A binder for this site on a bacterial cyclase must cover nonpolar side chains while accommodating the charged ones around them. The surface, built mainly from helices and strands, sets methionine, phenylalanine, valine and isoleucine among acids and bases that are costly to take out of water without a partner.

Target sequence: MYRIIVTAEVEDAKKWEKGFRTHGDLFRDQTITALHFTVTKQNEACLYIECDDADTYFKLMDSDATAKAMKFDGVKRETVKIYQLDKVFDL

Starting nanobody: EVQLVESGGGLVQAGGSLGLSCSASGLAFSSFSFGWYRQAPGKQREFVARIDILGRTDYADTVKGRFTISRDNAKNTVYLQMNSLKPEDTAVYYCSSSLFGDDPYWGQGTLVTVSS

This is the structural model for those sequences.
Amino acid sequence: MYRIIVTAEVEDAKKWEKGFRTHGDLFRDQTITALHFTVTKQNEACLYIECDDADTYFKLMDSDATAKAMKFDGVKRETVKIYQLDKVFDL
Amino acid sequence: EVQLVESGGGLVQAGGSLGLSCSASGLAFSSFSFGWYRQAPGKQREFVARIDILGRTDYADTVKGRFTISRDNAKNTVYLQMNSLKPEDTAVYYCSSSLFGDDPYWGQGTLVTVSS
């Protein structure tokens, strides 16, 4: 299991969320098993993702299907940041 | 403002080697895939090599075993090491940044000339 944070600027928070919620099949293909997110009134999106197969996830992130989805949702794709969470602080 | 700047092109003898560099700015470098393409005079631009966020590489059949793409995330730089160069490798080489399935940002290109 892999844990990933994705952040991006979007053109419009409401438009982004409407489109984002339509991509369930793409997210399942990307091996996403949990997806928690927020989008702010300042048009900032932040996603927490769990996936089974990081290789498939990142391969499909470079796919035409992902490009079309991000364009449809109004993601400013050059602003994307991806963080692979690999450290643990035990409490 | 995304910028990609290639360097390292020049004249080299057949059988020789040349290293190209591409400096990227205006994006979080480690979050993107990068590629090299080339265009010879009178020909279509063709794919050469690509490196993804995980460091996985892909090559055109015409360059496999001779060219190596790499990245240095600390320096925001992509490299193309070209060995065993042939006159057919003569082209303008372009660096590209993949934005999750297409390549809207390109460098100005660097000319590589391979003499026989």
């Amino acid at each position: 299991m892999y844990r990933i944070i994705v952040t991006a600027e979007v053109e419009d928070a409401k438009k982004w969320e409407k489109g984002f919620r339509t991509h369930g099949d793409l997210f399942r293909d990307q091996t996403i098993t949990a997806l928690h997110f927020t989008v702010t009134k300042q048009n900032e999106a932040c996603l927490y993702i769990e996936c089974d197969d990081a290789d498939t996830y990142f391969k499909l992130m470079d796919s035409d299907a992902t490009a079309k989805a991000m364009k449809f949702d109004g993601v400013k794709r050059e602003t994307v940041k991806i963080y692979q969470l690999d450290k643990v602080f035990d409490l | 403002e995304v910028q990609l700047v290639e360097s390292g092109g020049g004249l080299v003898q057949a059988g020789g080697s040349l290293g190209l560099s591409c400096s990227a700015s205006g994006l979080a470098f480690s979050s993107f895939s990068f590629g090299w393409y080339r265009q010879a005079p009178g020909k279509q631009r063709e794919f050469v090599a690509r490196i993804d966020i995980l460091g996985r590489t892909d090559y055109a059949d015409t360059v496999k075993g001779r060219f190596t793409i790499s990245r240095d995330n600390a320096k925001n730089t992509v490299y193309l090491q070209m060995n065993s160069l042939k006159p057919e490798d003569t082209a303008v080489y372009y660096c590209s940044s993949s934005l999750f399935g297409d390549d809207p940002y390109w460098g100005q290109g660097t000319l590589v000339t391979v003499s026989s």

All structures and changes in binding described here are predictions, not measurements. Residues are numbered sequentially along each chain, not by an antibody scheme. Each round mutates the parent, the best binder so far, and mutations are carried forward only where stated.

## Round 1: Ser31→Phe and Tyr105→Pro

In CDR1, Ser31 lies against target Lys81 and Ile82 and hydrogen-bonds to the Ile82 backbone; in CDR3, Tyr105 grazes target Glu78. Once both mutations are made, the nanobody is predicted to bind far more loosely. No reliable pose emerges. Phenylalanine lacks serine's hydroxyl and proline constrains the backbone, so either could be responsible.

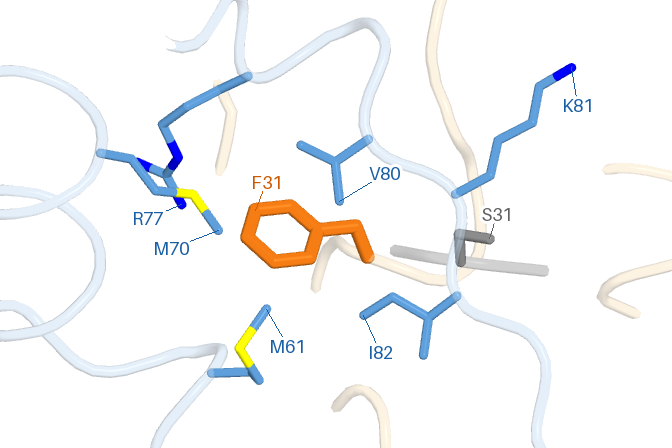
Ser31→Phe near target Val80, Lys81 and Ile82, with the old side chain gray, the new one orange and target residues blue. Here and below, any dashes link polar atoms that lie close in one sampled model; the text goes by what most predictions agree on, which may be fewer bonds.

## Round 2: Tyr105→Lys

Only the tyrosine that brushes target Glu78 changes. In predicted binding, the variant falls far below the parent. It cannot be placed with confidence, which suggests that a complementary charge is no substitute for the ring.

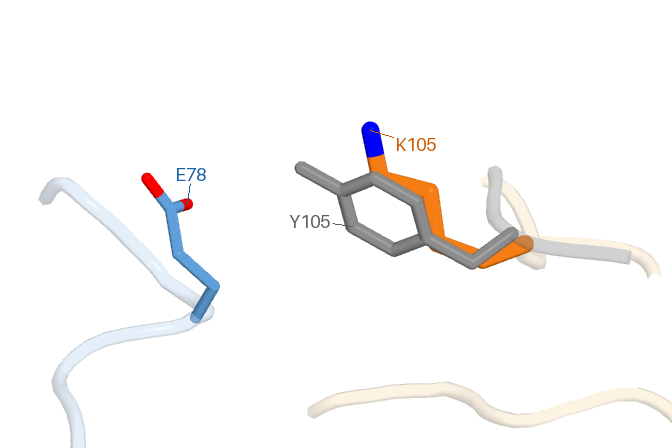
Tyr105→Lys, overlaid on the parent's pose, beside target Glu78.

## Round 3: Asp52→Gln and Leu54→Tyr

In CDR2, Asp52 just reaches target Asp62, while Leu54 rests on target Asp55 and Phe58. With these mutations, binding is expected to be compromised. Gln52 skims target Phe58, Lys59 and Asp62, and Tyr54 meets target Phe58 and Gln84, hydrogen-bonding to the latter's backbone. Binder Arg56, however, loses its bond to the target Asp55 backbone and approaches the like-charged Lys59, which may outweigh the gains.

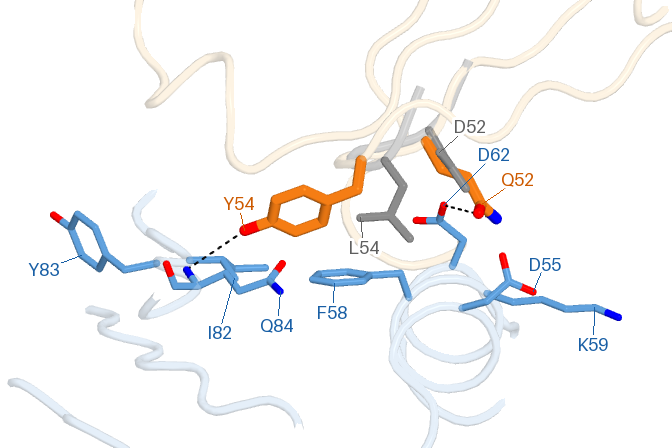
Asp52→Gln and Leu54→Tyr among target Asp55, Phe58, Lys59, Asp62 and Gln84.

## Round 4: Gly101→Asn

Gly101 lightly contacts target Met61 through Asp64, and Ala67. This mutation within CDR3 strongly disfavors predicted binding. The complex has no dependable geometry; perhaps a side chain does not fit, or the loop needs glycine's backbone freedom.

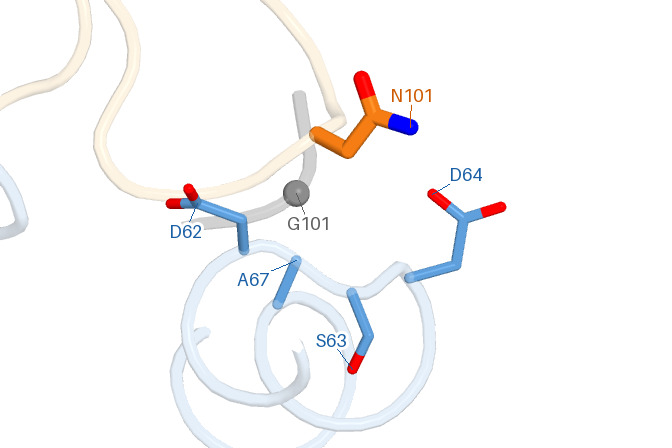
Gly101→Asn beside target Asp62, Ser63, Asp64 and Ala67.

## Round 5: Ser31→Asn and Phe100→Leu

Ser31 bonds to the target Ile82 backbone. Phe100 nestles among target Met61, Met70, Val80 and Ile82, with a main-chain hydrogen bond to Ala67. Once both are replaced, modelled binding is much looser. The pose is uncertain. Leucine may underfill the nonpolar patch, but its effect cannot be separated from that of asparagine.

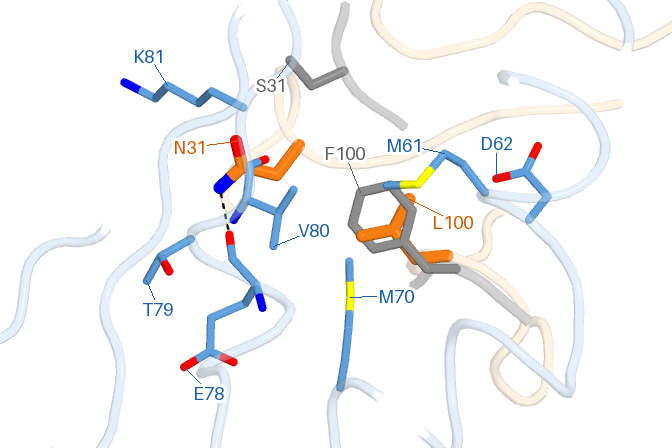
Ser31→Asn and Phe100→Leu with target Met61, Met70, Val80 and Lys81.

## Round 6: Phe32→Tyr

Phe32 in CDR1 leans on target Glu78 and Val80. Set against the parent, the tyrosine variant is predicted to underperform badly. No trustworthy pose results, possibly because the added hydroxyl would be buried without a partner.

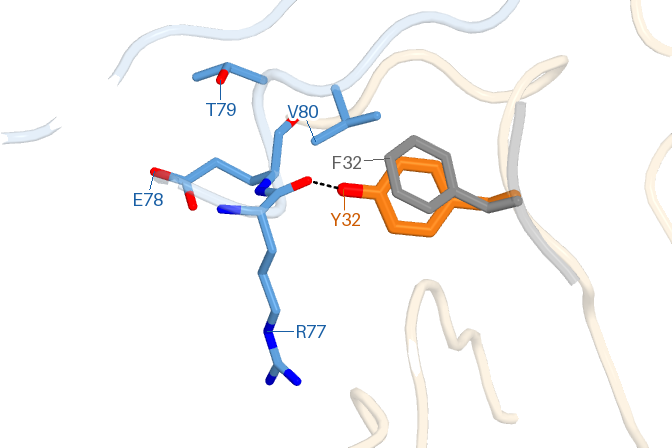
Phe32→Tyr near target Arg77 through Val80.

## Round 7: Leu99→Gly

Leu99 in CDR3 lies along target Arg77 and Glu78, and its backbone hydrogen-bonds to that arginine. If its side chain is removed, predicted binding suffers severely. The model settles on no clear arrangement. Glycine gives up packing surface and may also slacken the loop.

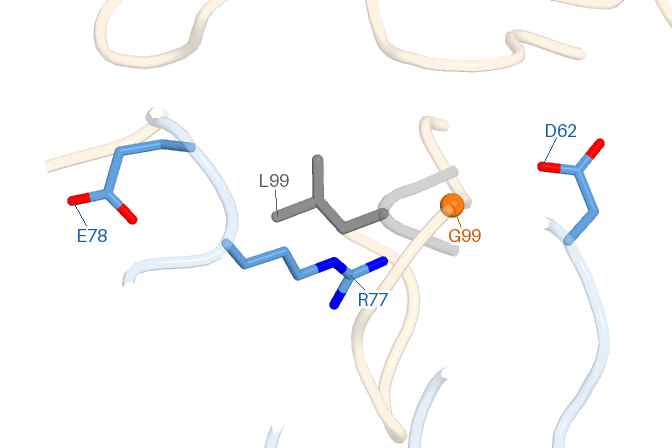
Leu99→Gly with target Asp62, Arg77 and Glu78.

## Round 8: Ile53→Val

Ile53 sits against target Phe58. This mutation within CDR2 favors predicted binding and is carried forward. Valine, also β-branched but one carbon smaller, touches the same ring. It may fit more comfortably, though the contacts do not explain the gain.

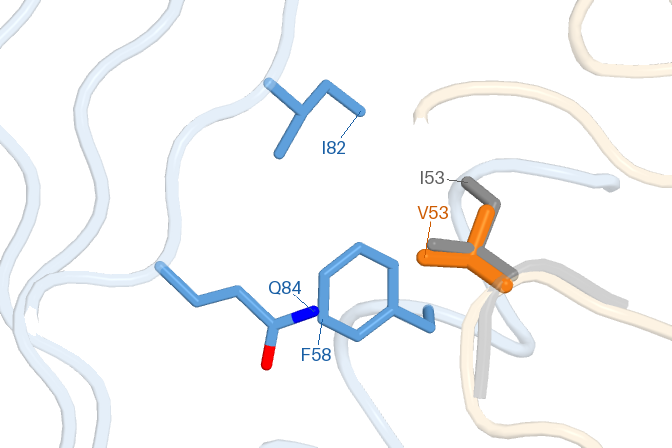
Ile53→Val near target Phe58, Ile82 and Gln84.

## Round 9: Phe100→Trp

Phe100 occupies the target's patch around Met61 and Met70. With tryptophan in place, the nanobody is predicted to bind more loosely. The larger ring keeps both methionines and Val80 and reaches target Ala67 and Arg77, but loses Ile82 and the main-chain bond to Ala67. Binder Asp102 also loses its salt bridge to target Lys71, suggesting that the bulk displaces the loop.

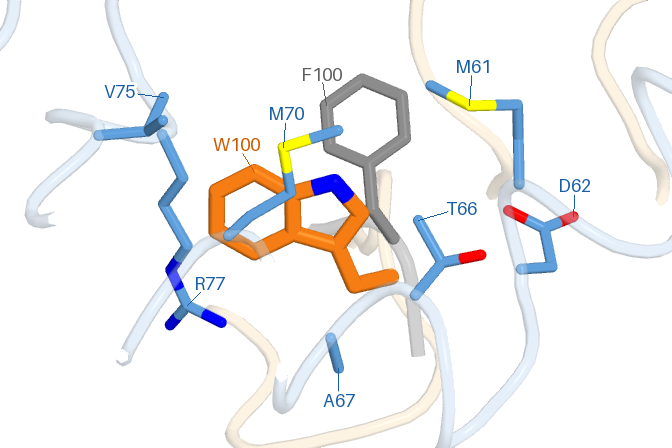
Phe100→Trp among target Met61, Ala67, Met70 and Arg77.

## Round 10: Phe34→Tyr and Pro104→Gly

Neither Phe34 in CDR1 nor Pro104 in CDR3 touches the target consistently. The double mutant outperforms the parent in predicted binding and replaces it. The new residues also lack steady contacts, but binder Leu27 takes over from Val2 and Leu99 against target Glu78. An indirect adjustment of the loops is plausible, and neither mutation can be credited alone.

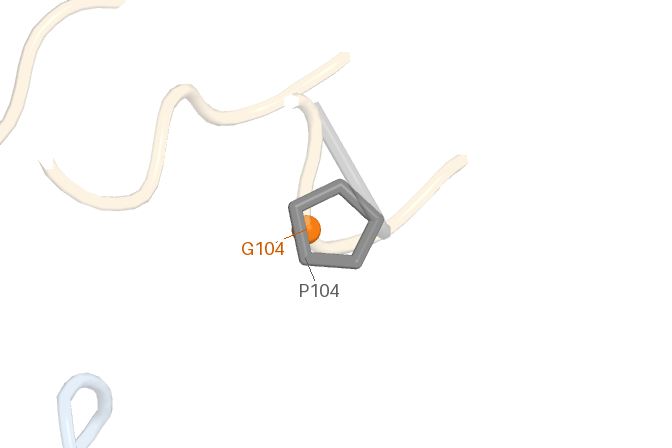
Pro104→Gly, with no target residue near enough to draw.

## Round 11: Arg56→Trp

Arg56 in CDR2 holds target Asp55 through packing, a salt bridge and a hydrogen bond to its backbone. If tryptophan takes over, binding is expected to weaken. Trp56 still touches and hydrogen-bonds to the aspartate, so the missing charge pair is a likely cause.

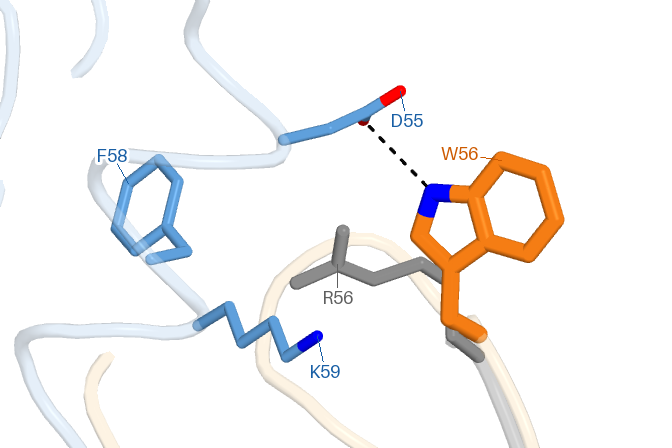
Arg56→Trp beside target Asp55, Phe58 and Lys59.

## Round 12: Gly101→Ser

Gly101 skirts the target segment around Ser63. Serine at this point in the interface heavily disfavors computed binding. It makes no lasting contact, binder Asp102 ends up near the like-charged target Asp64, and binder Leu27 and Phe32 lose packing. Even a small side chain appears to disturb the fit.

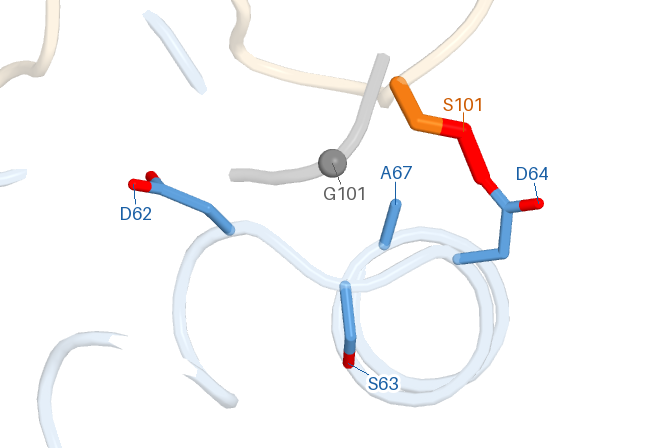
Gly101→Ser near target Asp62, Ser63, Asp64 and Ala67.

## Round 13: Tyr105→Asn

Tyr105 has only a glancing contact with target Glu78. Once asparagine is introduced, predicted binding is far looser. As with lysine, no credible pose is found. So light a contact hardly explains the loss; the ring may help support CDR3.

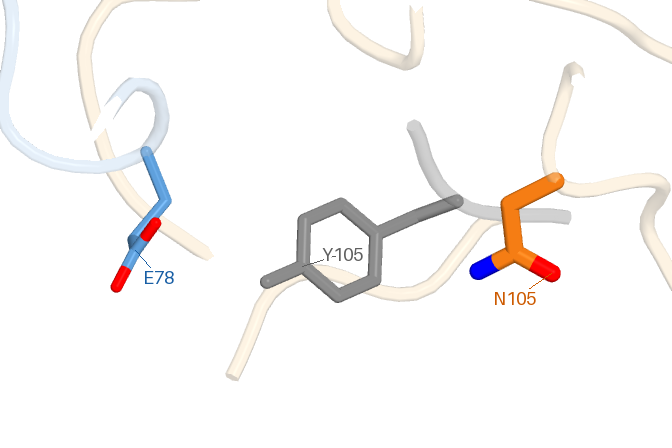
Tyr105→Asn beside target Glu78.

## Round 14: Ser33→Phe and Gly101→Leu

Ser33 in CDR1 hydrogen-bonds to target Asp62, which Gly101 also brushes. Against the parent, this pair stands far lower in predicted binding. Its placement is unresolved. Phenylalanine cannot keep the hydrogen bond, but the earlier glycine replacements suggest that leucine alone could account for the loss.

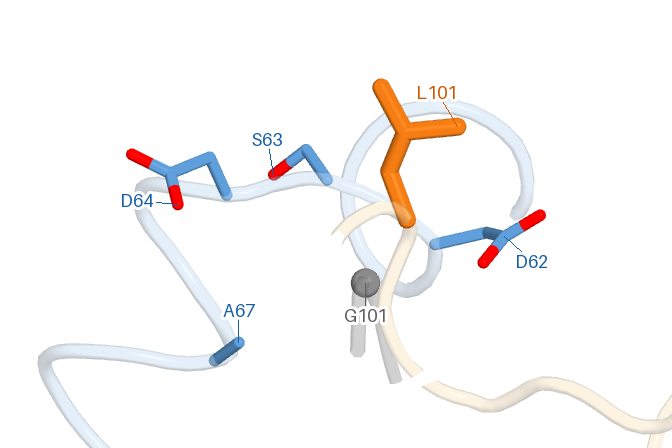
Gly101→Leu with target Asp62, Ser63, Asp64 and Ala67.

## Round 15: Leu54→Tyr

Leu54 covers target Asp55 and Phe58. If it alone becomes tyrosine, modelled binding is greatly compromised. The ring contacts target Ala54 and Phe58, and binder Arg56 again loses its bond to the target Asp55 backbone. That loss, shared with round 3, suggests that tyrosine unsettles the nearby arginine.

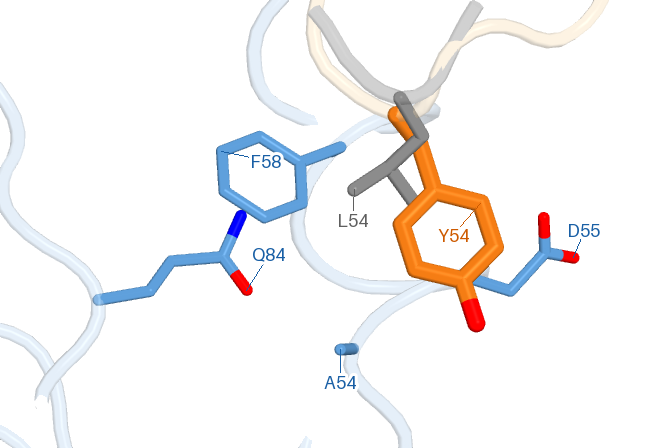
Leu54→Tyr among target Ala54, Asp55, Phe58 and Gln84.

## Round 16: Tyr34→Met

Tyr34 has no persistent contact with the target. This mutation within CDR1 sharply disfavors predicted binding. Methionine has none either, yet binder Leu27 leaves target Glu78, and binder Phe32 leaves target Arg77 and Val80. An aromatic ring here probably braces the loop.

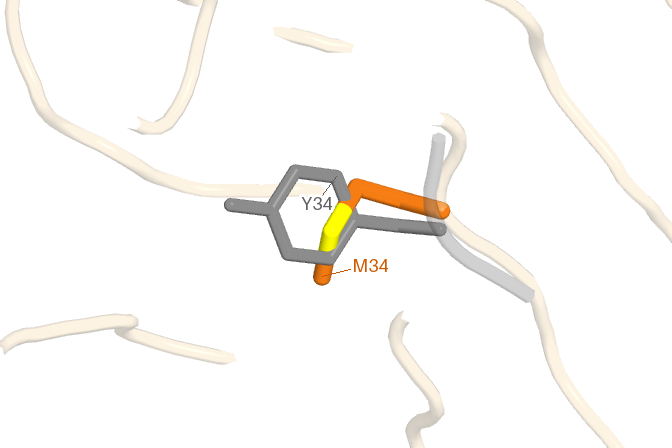
Tyr34→Met, with no target residue close enough to show.

## Round 17: Ser33→Thr

Ser33 offers a hydrogen bond to target Asp62. Once threonine is substituted, the nanobody is predicted to bind more tightly, and the mutation is kept. The bond persists, although binder Phe32 loses contact with target Arg77. The added methyl may help orient the hydroxyl, but the contacts show no clear cause.

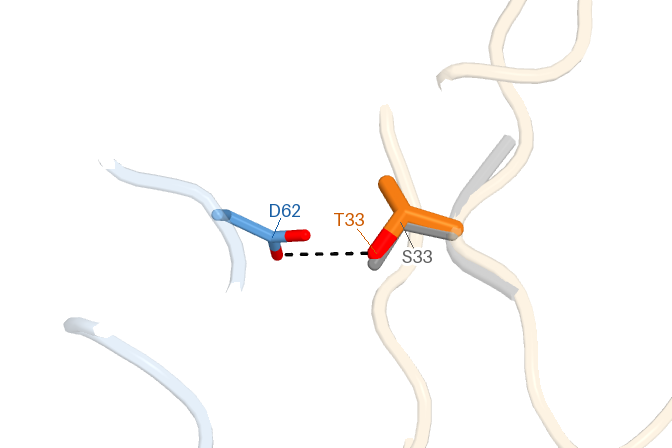
Ser33→Thr beside target Asp62.

## Round 18: Thr33→Ser and Val53→Ile

Thr33 bonds to target Asp62, and Val53 rests on target Phe58. In predicted binding, the double reversion trails the parent by a wide margin. Both contacts survive, so the difference presumably lies in finer fit. The result agrees with the separate gains of rounds 8 and 17.

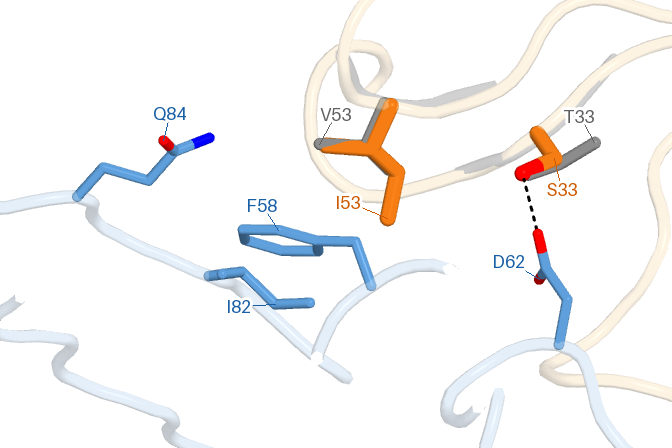
Thr33→Ser and Val53→Ile with target Phe58, Asp62, Ile82 and Gln84.

## What the target wants

The best design carries Ser33→Thr, Phe34→Tyr, Ile53→Val and Pro104→Gly, and is predicted to bind far better than the starting nanobody.

Final sequence: EVQLVESGGGLVQAGGSLGLSCSASGLAFSSFTYGWYRQAPGKQREFVARIDVLGRTDYADTVKGRFTISRDNAKNTVYLQMNSLKPEDTAVYYCSSSLFGDDGYWGQGTLVTVSS

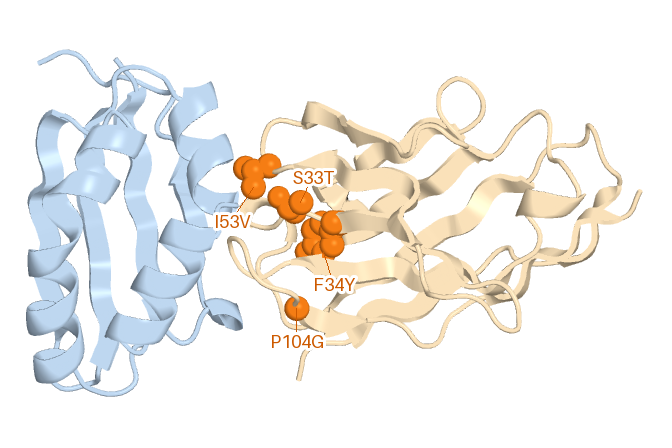
The final complex, with the target pale blue, the binder pale orange and side chains that differ from the start as orange spheres.

The predictions favor a binder with Phe100 on the target's methionine-rich patch and compact aliphatic residues, Val53 and Leu54, on target Phe58. Around these, binder Arg56 pairs with target Asp55, and binder Asp102 with target Lys71 and Arg77. Small hydroxyl residues, Ser31 and preferably Thr33, bond to the target's Ile82 backbone and Asp62, respectively, while binder Phe32 and Leu99 cover target Glu78 and Arg77.

The predictions also favor keeping the binder's Gly101, Tyr105 and an aromatic residue at 34, best seen as Tyr34 together with Gly104, although these make little direct contact. They argue against larger rings at binder positions 54 and 100, a hydroxyl on the ring at 32, any side chain at 101, and loss of the charge at 56 or the side chain at 99. The modelled gains come from modest changes that preserve the main contacts.